# Fitting an antibody to a Geofilum rubicundum regulator

The surface this antibody covers is mostly helical, with a few loop residues alongside, and it mixes aromatic and aliphatic side chains with charged ones. It belongs to a probable transcriptional regulator from Geofilum rubicundum, and the sequence here may be just one domain of that protein. All structures and binding effects below are computed, not measured.

Target: MIKTDNEQWPDHWIELFGHFHDTLFQHYDEALSGTKHIVLKMQSFWEYFSRLFSNPHKAHKIIKKARSISAYHEAVRTILAGERV

Starting antibody Fv: VH: QVQLVQSGAEVKKPGASVKVSCKASGYNFYLDAMHWVRQAPGQGLEWMGTIYLLTNIRNYAQKFQGRVSMTRDTSTSTVYMELSSLRYEDTAVYYCARAVRVVSDDGDGKVYYEIFYWGQGTLVTVSS VL: QSVLTQPASVSGSPGQSITISCTGTSSNIGYYDSVSWYQQHPGKAPKLMIYEVSKRPSGVSSRFSGSKSGNTASLTISGLQAEDEADYYCFSYASDDTYVFGGGTKLTVL

This is the structural model for those sequences.
Amino acid sequence: MIKTDNEQWPDHWIELFGHFHDTLFQHYDEALSGTKHIVLKMQSFWEYFSRLFSNPHKAHKIIKKARSISAYHEAVRTILAGERV
Amino acid sequence: QVQLVQSGAEVKKPGASVKVSCKASGYNFYLDAMHWVRQAPGQGLEWMGTIYLLTNIRNYAQKFQGRVSMTRDTSTSTVYMELSSLRYEDTAVYYCARAVRVVSDDGDGKVYYEIFYWGQGTLVTVSS
Amino acid sequence: QSVLTQPASVSGSPGQSITISCTGTSSNIGYYDSVSWYQQHPGKAPKLMIYEVSKRPSGVSSRFSGSKSGNTASLTISGLQAEDEADYYCFSYASDDTYVFGGGTKLTVL
Repeated sequence: MIKTDNEQWPDHWIELFGHFHDTLFQHYDEALSGTKHIVLKMQSFWEYFSRLFSNPHKAHKIIKKARSISAYHEAVRTILAGERV
Repeated sequence: QVQLVQSGAEVKKPGASVKVSCKASGYNFYLDAMHWVRQAPGQGLEWMGTIYLLTNIRNYAQKFQGRVSMTRDTSTSTVYMELSSLRYEDTAVYYCARAVRVVSDDGDGKVYYEIFYWGQGTLVTVSS
Repeated sequence: QSVLTQPASVSGSPGQSITISCTGTSSNIGYYDSVSWYQQHPGKAPKLMIYEVSKRPSGVSSRFSGSKSGNTASLTISGLQAEDEADYYCFSYASDDTYVFGGGTKLTVL
């Protein structure tokens, strides 16, 4: 993981994460019925996704609280914003 | 200033598809969501779905599931809504609407996206 | 279809107060404090008047106020003016991650 100054995104790995996340989400959206099931499944993958971030425990904790699509989106946004620090 | 500029009016035949664009400017496009809302002539507002721009999550109203596709191009700050298998009753003004996150003070995980800004609307007419 | 119920029309005279109701269920209005209200004049895009039940965005007159009790939200317009004549829609987030509008209310100012 490359550390940068406070105002820079680690652009390359964030972009890779974004593509992987999108692909995985789309597969579950096609395979599962109902948004609650998709969110729960995505949360389980954050056991692995969180390891990519500077504070894996905090990232996973934030994600586990999400109970809706809107909350899941905000959780991911918060985690990514914390990486720009 | 926040602006949402939509593509121009379209006339389509039944069974065709339409793709409406919505170019955003004046804010950090990537942080929010975009709702699509339509309004048939003389009728009320109808939520079609939402695209969450950072995560690329799409959530569609059941009525449109299978016929609607929402996509985004982050390099041009543009969102697209495509509606396929058009019918006469799909004649409407289609709005993109910037949805800004609202986090409830009182509850963990209570987040929703509120419409603060609307595009100018795109009239789609389905006729033979 | 899950639709929030609004009266089809309401009317009032200049200077009066009027209230528009918006009734949903425990899965939407009763679940979240997410009710918002939109004003729409003919031929125009809607405008946000109230969000989060009772909050006014910048630039919206204090004559507009919102409240909620149980599964019913209310928009109150005090000091009614001619330019308040428009269609009004309530809007809510629901527990199934969908958003839903009310059917709309035509406000006529006599």

Numbering is sequential along each chain, and binder residues are labelled heavy or light. Each trial mutates the parent sequence, meaning the best design so far.

## 1. Heavy N56Y, heavy V103I, light Y99G

Next to the parent sequence, this variant is predicted to bind far worse. Heavy N56 originally hydrogen-bonds to target D22 and light Y99 to target S70, while heavy V103 only grazes target E74. Glycine cannot replace the tyrosine's side-chain chemistry, but without a reliable pose no single mutation can be blamed.

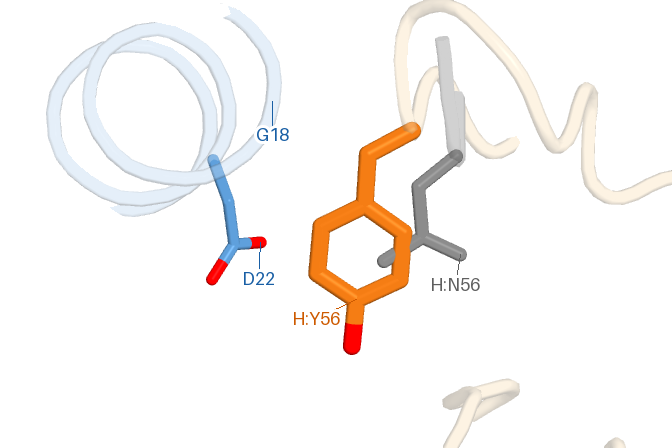
Heavy N56Y, with the old side chain in gray, the new one in orange, and target G18 and D22 in blue. Each close-up shows one of several predicted models, with close polar atoms joined by dashes; some don't hold up in repeat predictions, and the text doesn't count them.

## 2. Heavy D32Y, heavy Y112S, light D97G

These mutations leave the antibody a much weaker predicted binder, with no dependable pose. Both heavy residues are marginal contacts in the parent, whereas light D97 hydrogen-bonds to target T35 and the backbone of target I69. Losing that carboxylate is a plausible cost, though it is not tested alone.

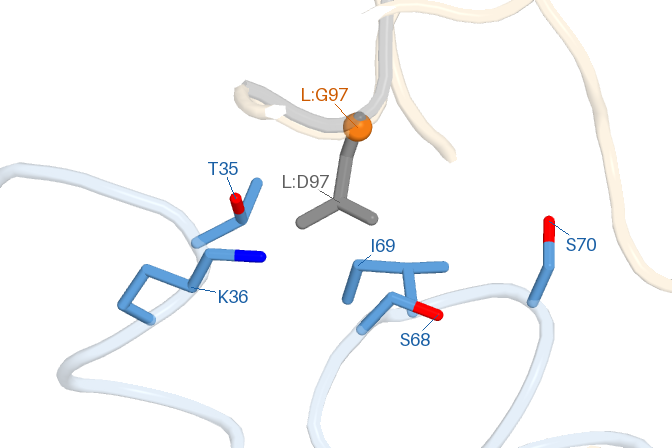
Light D97G overlaid on the parent pose, near target T35, S68, I69 and S70.

## 3. Heavy N59G, heavy G107S, light Y31R

The model says this trio strengthens the interface, and it becomes the parent sequence. Heavy position 59 goes from brushing target T35 to brushing target I69, and the other two sites make no lasting contact before or after.

The pose shifts, however. Heavy I57 gains packing against target H21 and H73, and heavy Y113 gains a hydrogen bond to target E74, while heavy Y52 loses its bond to target S70. The benefit appears indirect and cannot be assigned to one mutation.

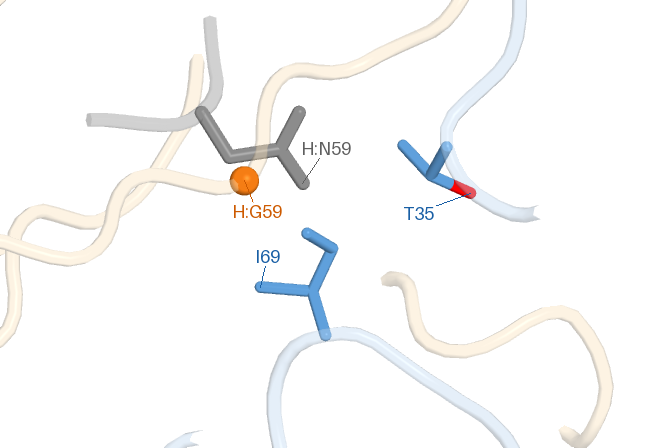
Heavy N59G with target T35 and I69.

## 4. Heavy L54Y

Predicted target engagement falls sharply relative to the parent. Heavy L54, in CDR-H2, lies against target W9 and R77, and the tyrosine variant cannot be placed reliably. A broad, rigid ring may not fit where leucine does.

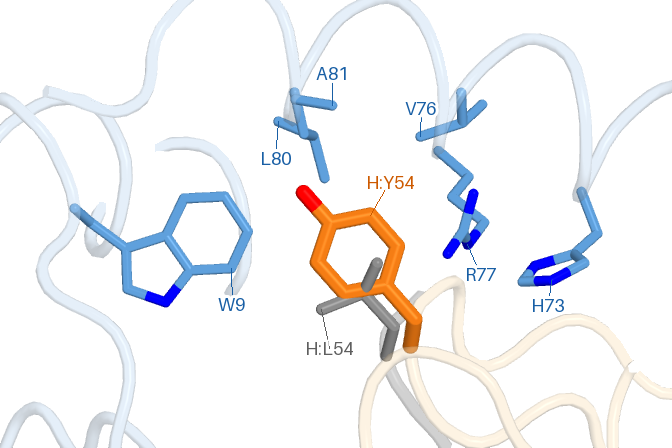
Heavy L54Y overlaid on the parent pose, near target W9, H73, R77 and L80.

## 5. Heavy L54F, light Y93T, light D97E

Compared with the parent, this variant is expected to bind far worse. No convincing complex emerges. Heavy position 54 again receives a ring, and light Y93 only skims target S70 beforehand. Light D97 hydrogen-bonds to the backbone of target I69 and S70 in the parent, an arrangement that the longer glutamate could upset.

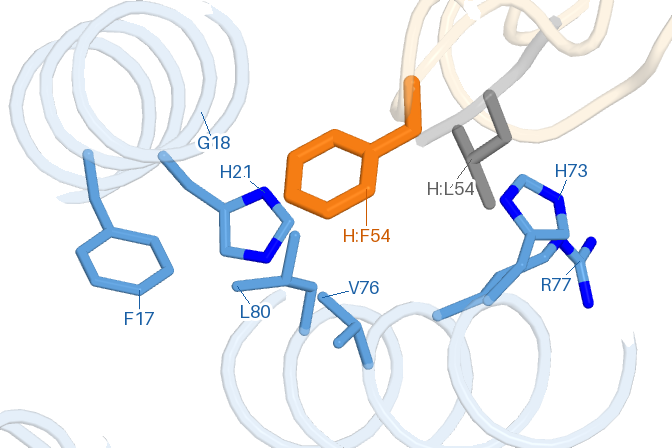
Heavy L54F with target F17, H21, H73 and R77.

## 6. Heavy Y30F, heavy Y52F, light D97E

This set makes a far weaker binder in the model, and its placement is uncertain. In the parent, heavy Y30 has no stable contact and heavy Y52 rests on target S70 and H73. Both lose a hydroxyl. Light D97E is again a suspect, but again has company.

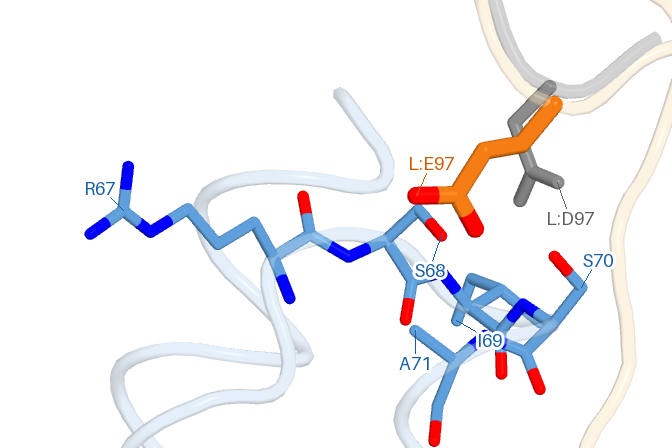
Light D97E overlaid on the parent pose, near target S68, I69 and S70.

## 7. Heavy L31Y, I57V and R58Q

According to the model, these mutations greatly weaken the interface, leaving no trustworthy pose. Heavy L31 has no steady partner in the parent, but heavy I57 nestles among target H21, F25, Y72 and H73, and heavy R58 hydrogen-bonds to target Q26. Valine may underfill that aromatic patch, and glutamine lacks arginine's reach and charge.

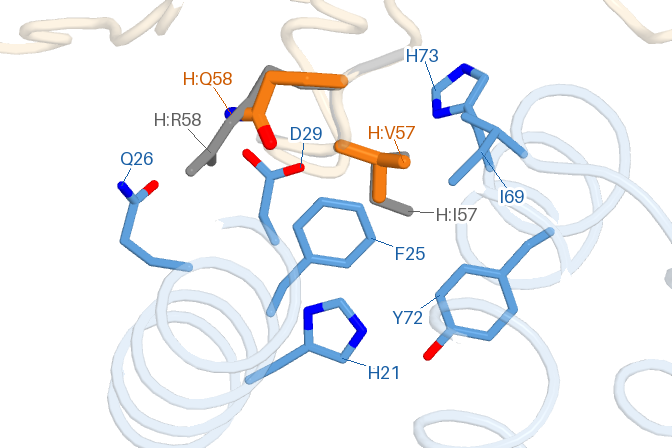
Heavy I57V and R58Q overlaid on the parent pose, near target H21, F25, Q26 and Y72.

## 8. Heavy V103I

The computed effect is reduced engagement with the target. Neither side chain makes a persistent contact from this CDR-H3 position, so the contacts do not explain the loss.

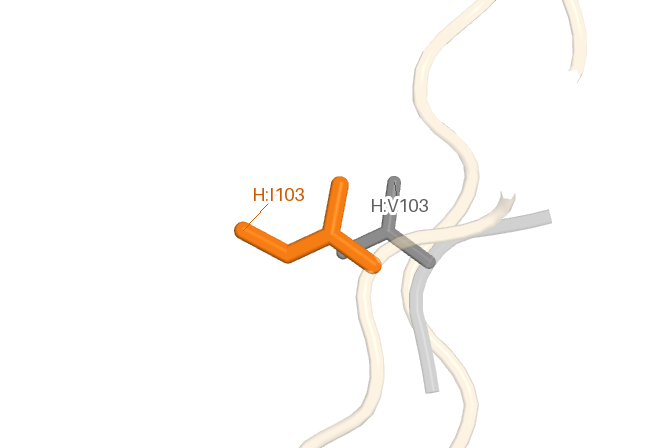
Heavy V103I, with no target residue close enough to draw.

## 9. Heavy Y52H, I57W and R101K

Against the parent, this variant is predicted to bind much worse. It has no settled pose, and all three mutations replace contact residues. Heavy Y52 and I57 both touch target H73, while heavy R101 forms a salt bridge with target E74 beside the like-charged target R77. Tryptophan's bulk or lysine's shorter reach could each contribute.

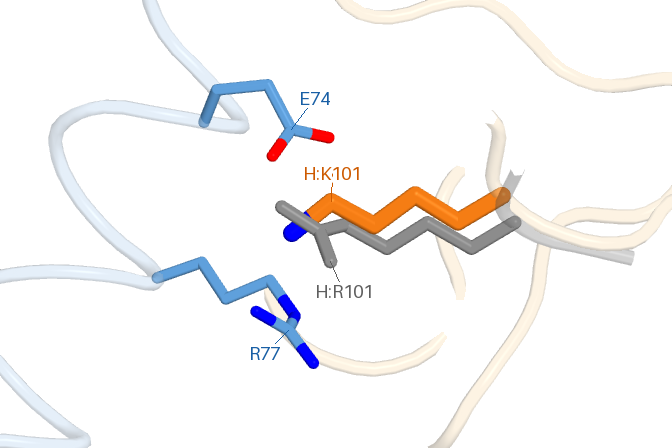
Heavy R101K overlaid on the parent pose, near target E74 and R77.

## 10. Heavy N28D

This mutation leaves a far weaker predicted binder. Heavy N28, in CDR-H1, only brushes target N6, too little to explain the drop. The new negative charge might repel nearby target D5 and E7, but there is no reliable pose to check this against.

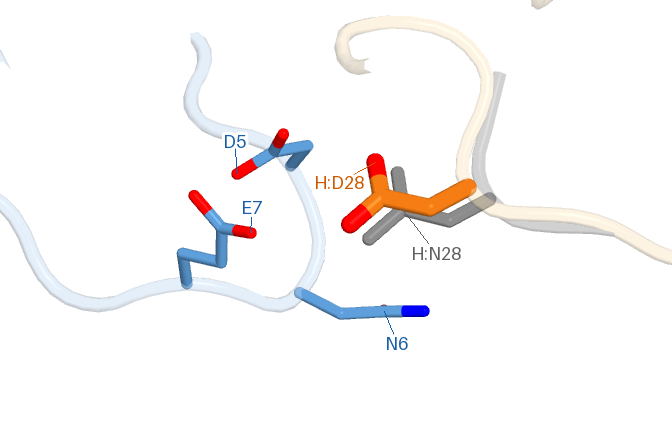
Heavy N28D overlaid on the parent pose, near target D5, N6 and E7.

## 11. Heavy L53P

The model says heavy L53P greatly strengthens the interface, so it joins the parent sequence. Neither leucine nor proline holds a target contact here, but other residues adjust. Heavy Y30 gains packing on target W9, heavy L54 reaches target I14, and heavy T55 adds a backbone hydrogen bond to target H21. Some contacts go, including the bond from heavy R58 to target Q26.

Proline restricts the backbone, so it may hold CDR-H2 in a shape that suits this surface.

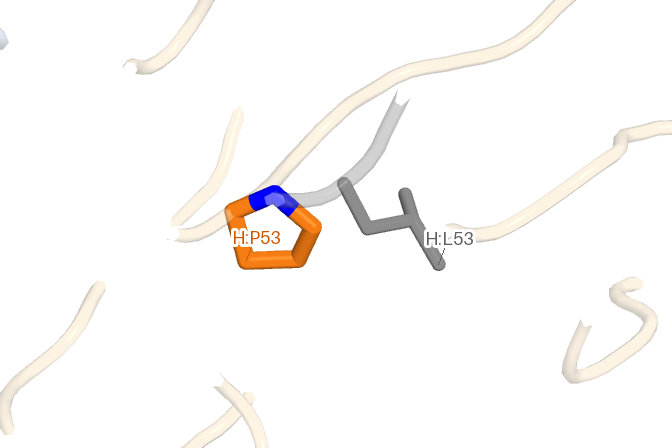
Heavy L53P, with no target residue close enough to draw.

## 12. Heavy N28Q, Y30L and I57L

Modelled engagement is greatly reduced relative to the new parent, and no clear pose forms. Heavy N28 merely grazes target E7 beforehand, but heavy Y30 lies against target W9 and I14. Removing that ring could hurt, as could changing how heavy residue 57 branches within the target's aromatic patch.

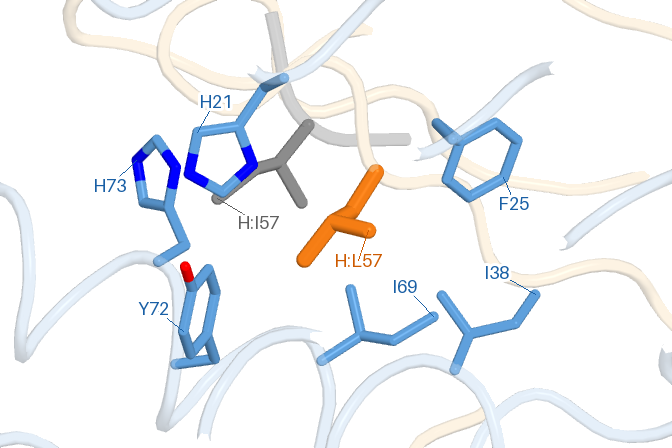
Heavy I57L with target H21, F25, Y72 and H73.

## 13. Heavy L31I, L54M and R58Y

Next to the parent, this variant is computed to bind worse. The pose shifts: heavy I31 lacks leucine's contact with target E7, and heavy M54 keeps target R77 but lets go of target W9 and I14. Heavy Y58 lies against target F25 and D29, giving up arginine's salt bridge to target D22. Any of these losses could matter.

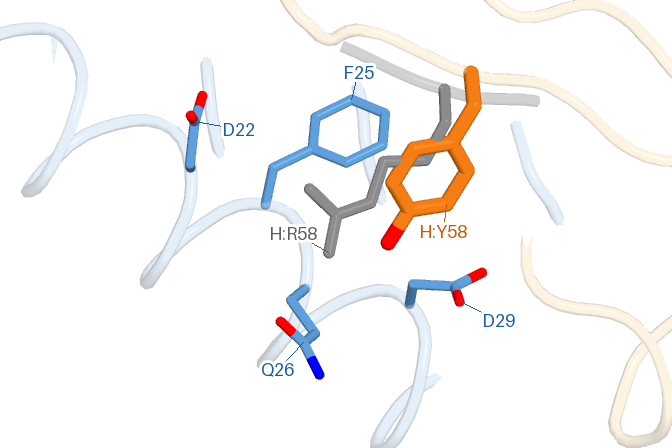
Heavy R58Y with target D22, F25, Q26 and D29.

## 14. Heavy I57F

Phenylalanine here makes a much weaker predicted binder. The antibody adopts a different pose, with the ring against target I69, S70 and H73 and the contacts to target H21, F25 and Y72 gone. Hydrophobicity alone seems insufficient, and the patch probably favors isoleucine's shape.

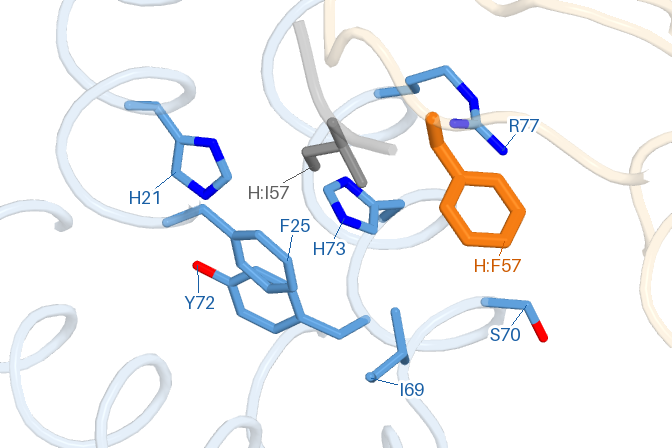
Heavy I57F with target H21, F25, I69, S70, Y72 and H73.

## 15. Heavy L54Q

In the model, this mutation severely weakens the interface. Glutamine hydrogen-bonds to target R77 but loses leucine's packing on target W9 and I14. As the pose shifts, heavy Y30 leaves the same pair, and heavy T55 loses its backbone bond to target H21. New polar contacts apparently do not repay the lost nonpolar packing.

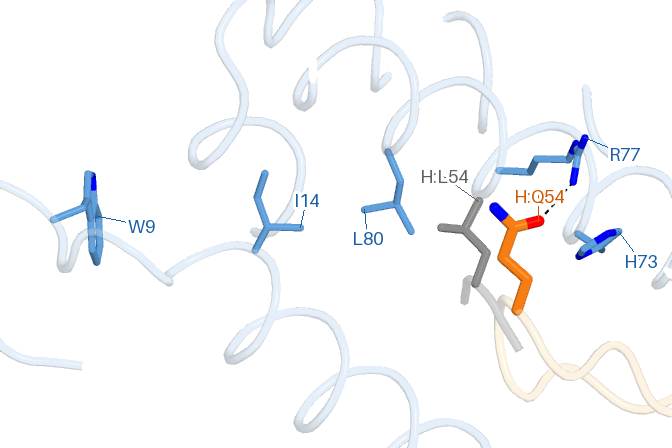
Heavy L54Q with target W9, I14 and R77.

## 16. Heavy Y27F, T55P and I57D

Expected engagement drops far below the parent's, with no credible pose. Heavy Y27 has no regular contact beforehand, while heavy T55 hydrogen-bonds to target H21 and H73. Proline has neither a hydroxyl nor a backbone NH, and aspartate at heavy position 57 would put a charge against the aromatic patch. Either could be costly.

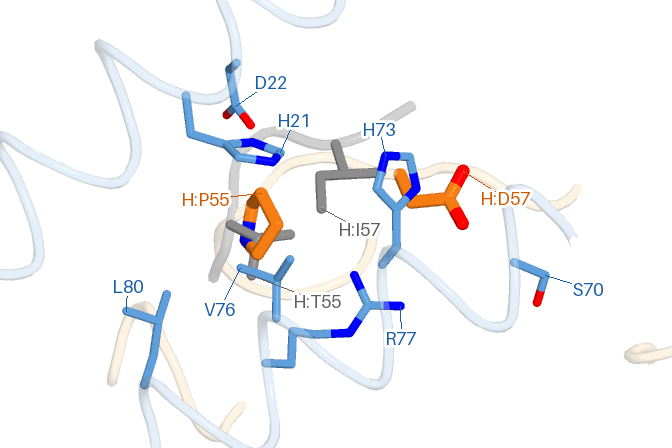
Heavy T55P and I57D with target H21, D22, H73 and V76.

## 17. Heavy R58K

Compared with the parent, the lysine variant is predicted to bind far worse. It keeps the salt bridge to target D22 and the contact with target F25, losing only the packing against target D22. Arginine's flat guanidinium group may fit better, but the contacts do not fully explain so large a drop.

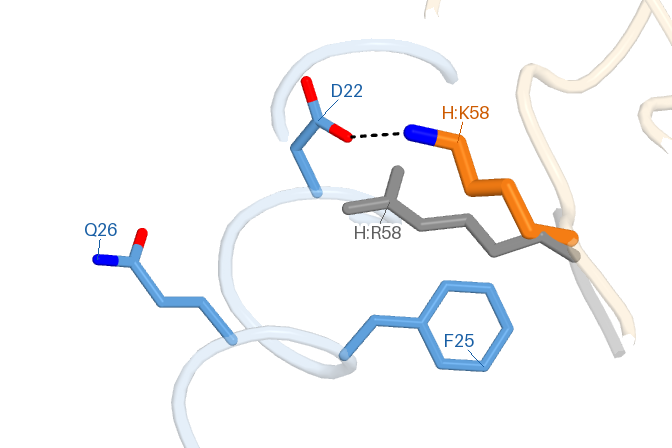
Heavy R58K with target D22, F25 and Q26.

## 18. Heavy L54I, I57L and R58K

These mutations leave a far weaker binder in the prediction, without a dependable pose. The first two alter the branching of side chains facing target W9 and I14 and the aromatic patch. Heavy R58K is already damaging alone, so their own cost is unknown.

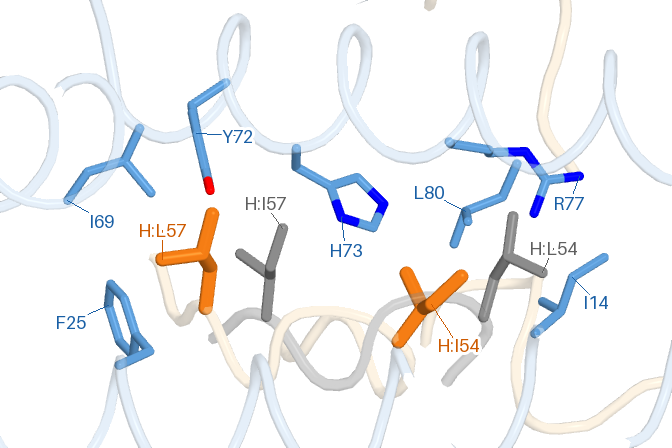
Heavy L54I and I57L with target I14, F25, Y72 and R77.

## What this target wants

The best design comes from trial 11 and carries heavy L53P, N59G and G107S plus light Y31R. It is predicted to bind far better than the start, with moderate confidence in the modelled interface.

Final design: VH: QVQLVQSGAEVKKPGASVKVSCKASGYNFYLDAMHWVRQAPGQGLEWMGTIYPLTNIRGYAQKFQGRVSMTRDTSTSTVYMELSSLRYEDTAVYYCARAVRVVSDDSDGKVYYEIFYWGQGTLVTVSS VL: QSVLTQPASVSGSPGQSITISCTGTSSNIGRYDSVSWYQQHPGKAPKLMIYEVSKRPSGVSSRFSGSKSGNTASLTISGLQAEDEADYYCFSYASDDTYVFGGGTKLTVL

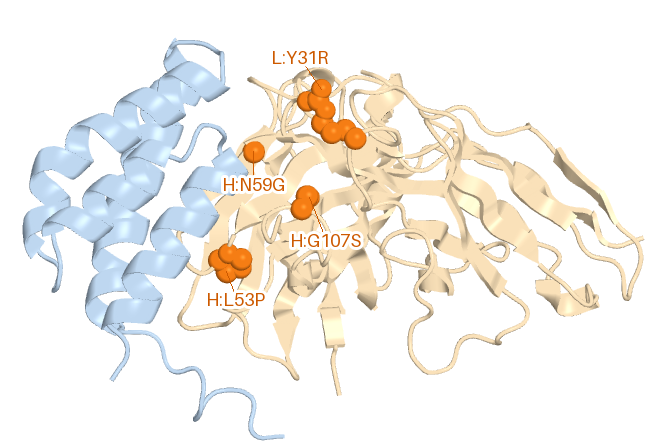
The final complex, with the target in pale blue, the binder in pale orange and side chains that differ from the start as orange spheres.

The predictions favor an interface centered on CDR-H2. They prefer leucine at heavy 54, which shares target W9 and I14 with the ring of heavy Y30, and isoleucine at heavy 57 against target H21, F25, Y72 and H73. Heavy T55 supplies hydrogen bonds, and arginine at heavy 58 pairs with target D22.

Elsewhere, heavy R101 and Y113 hold target E74 through a salt bridge and a hydrogen bond, and the short acid of light D97 meets the backbone of target I69 and S70. These three and heavy Y30 and T55 are never mutated alone, so their requirements are less certain.

The predictions argue against tyrosine or glutamine at heavy 54, phenylalanine at heavy 57, lysine at heavy 58, aspartate at heavy 28 and, less strongly, isoleucine at heavy 103. They favor keeping the contacting side chains and adjusting residues with little direct contact, most clearly with proline at heavy 53.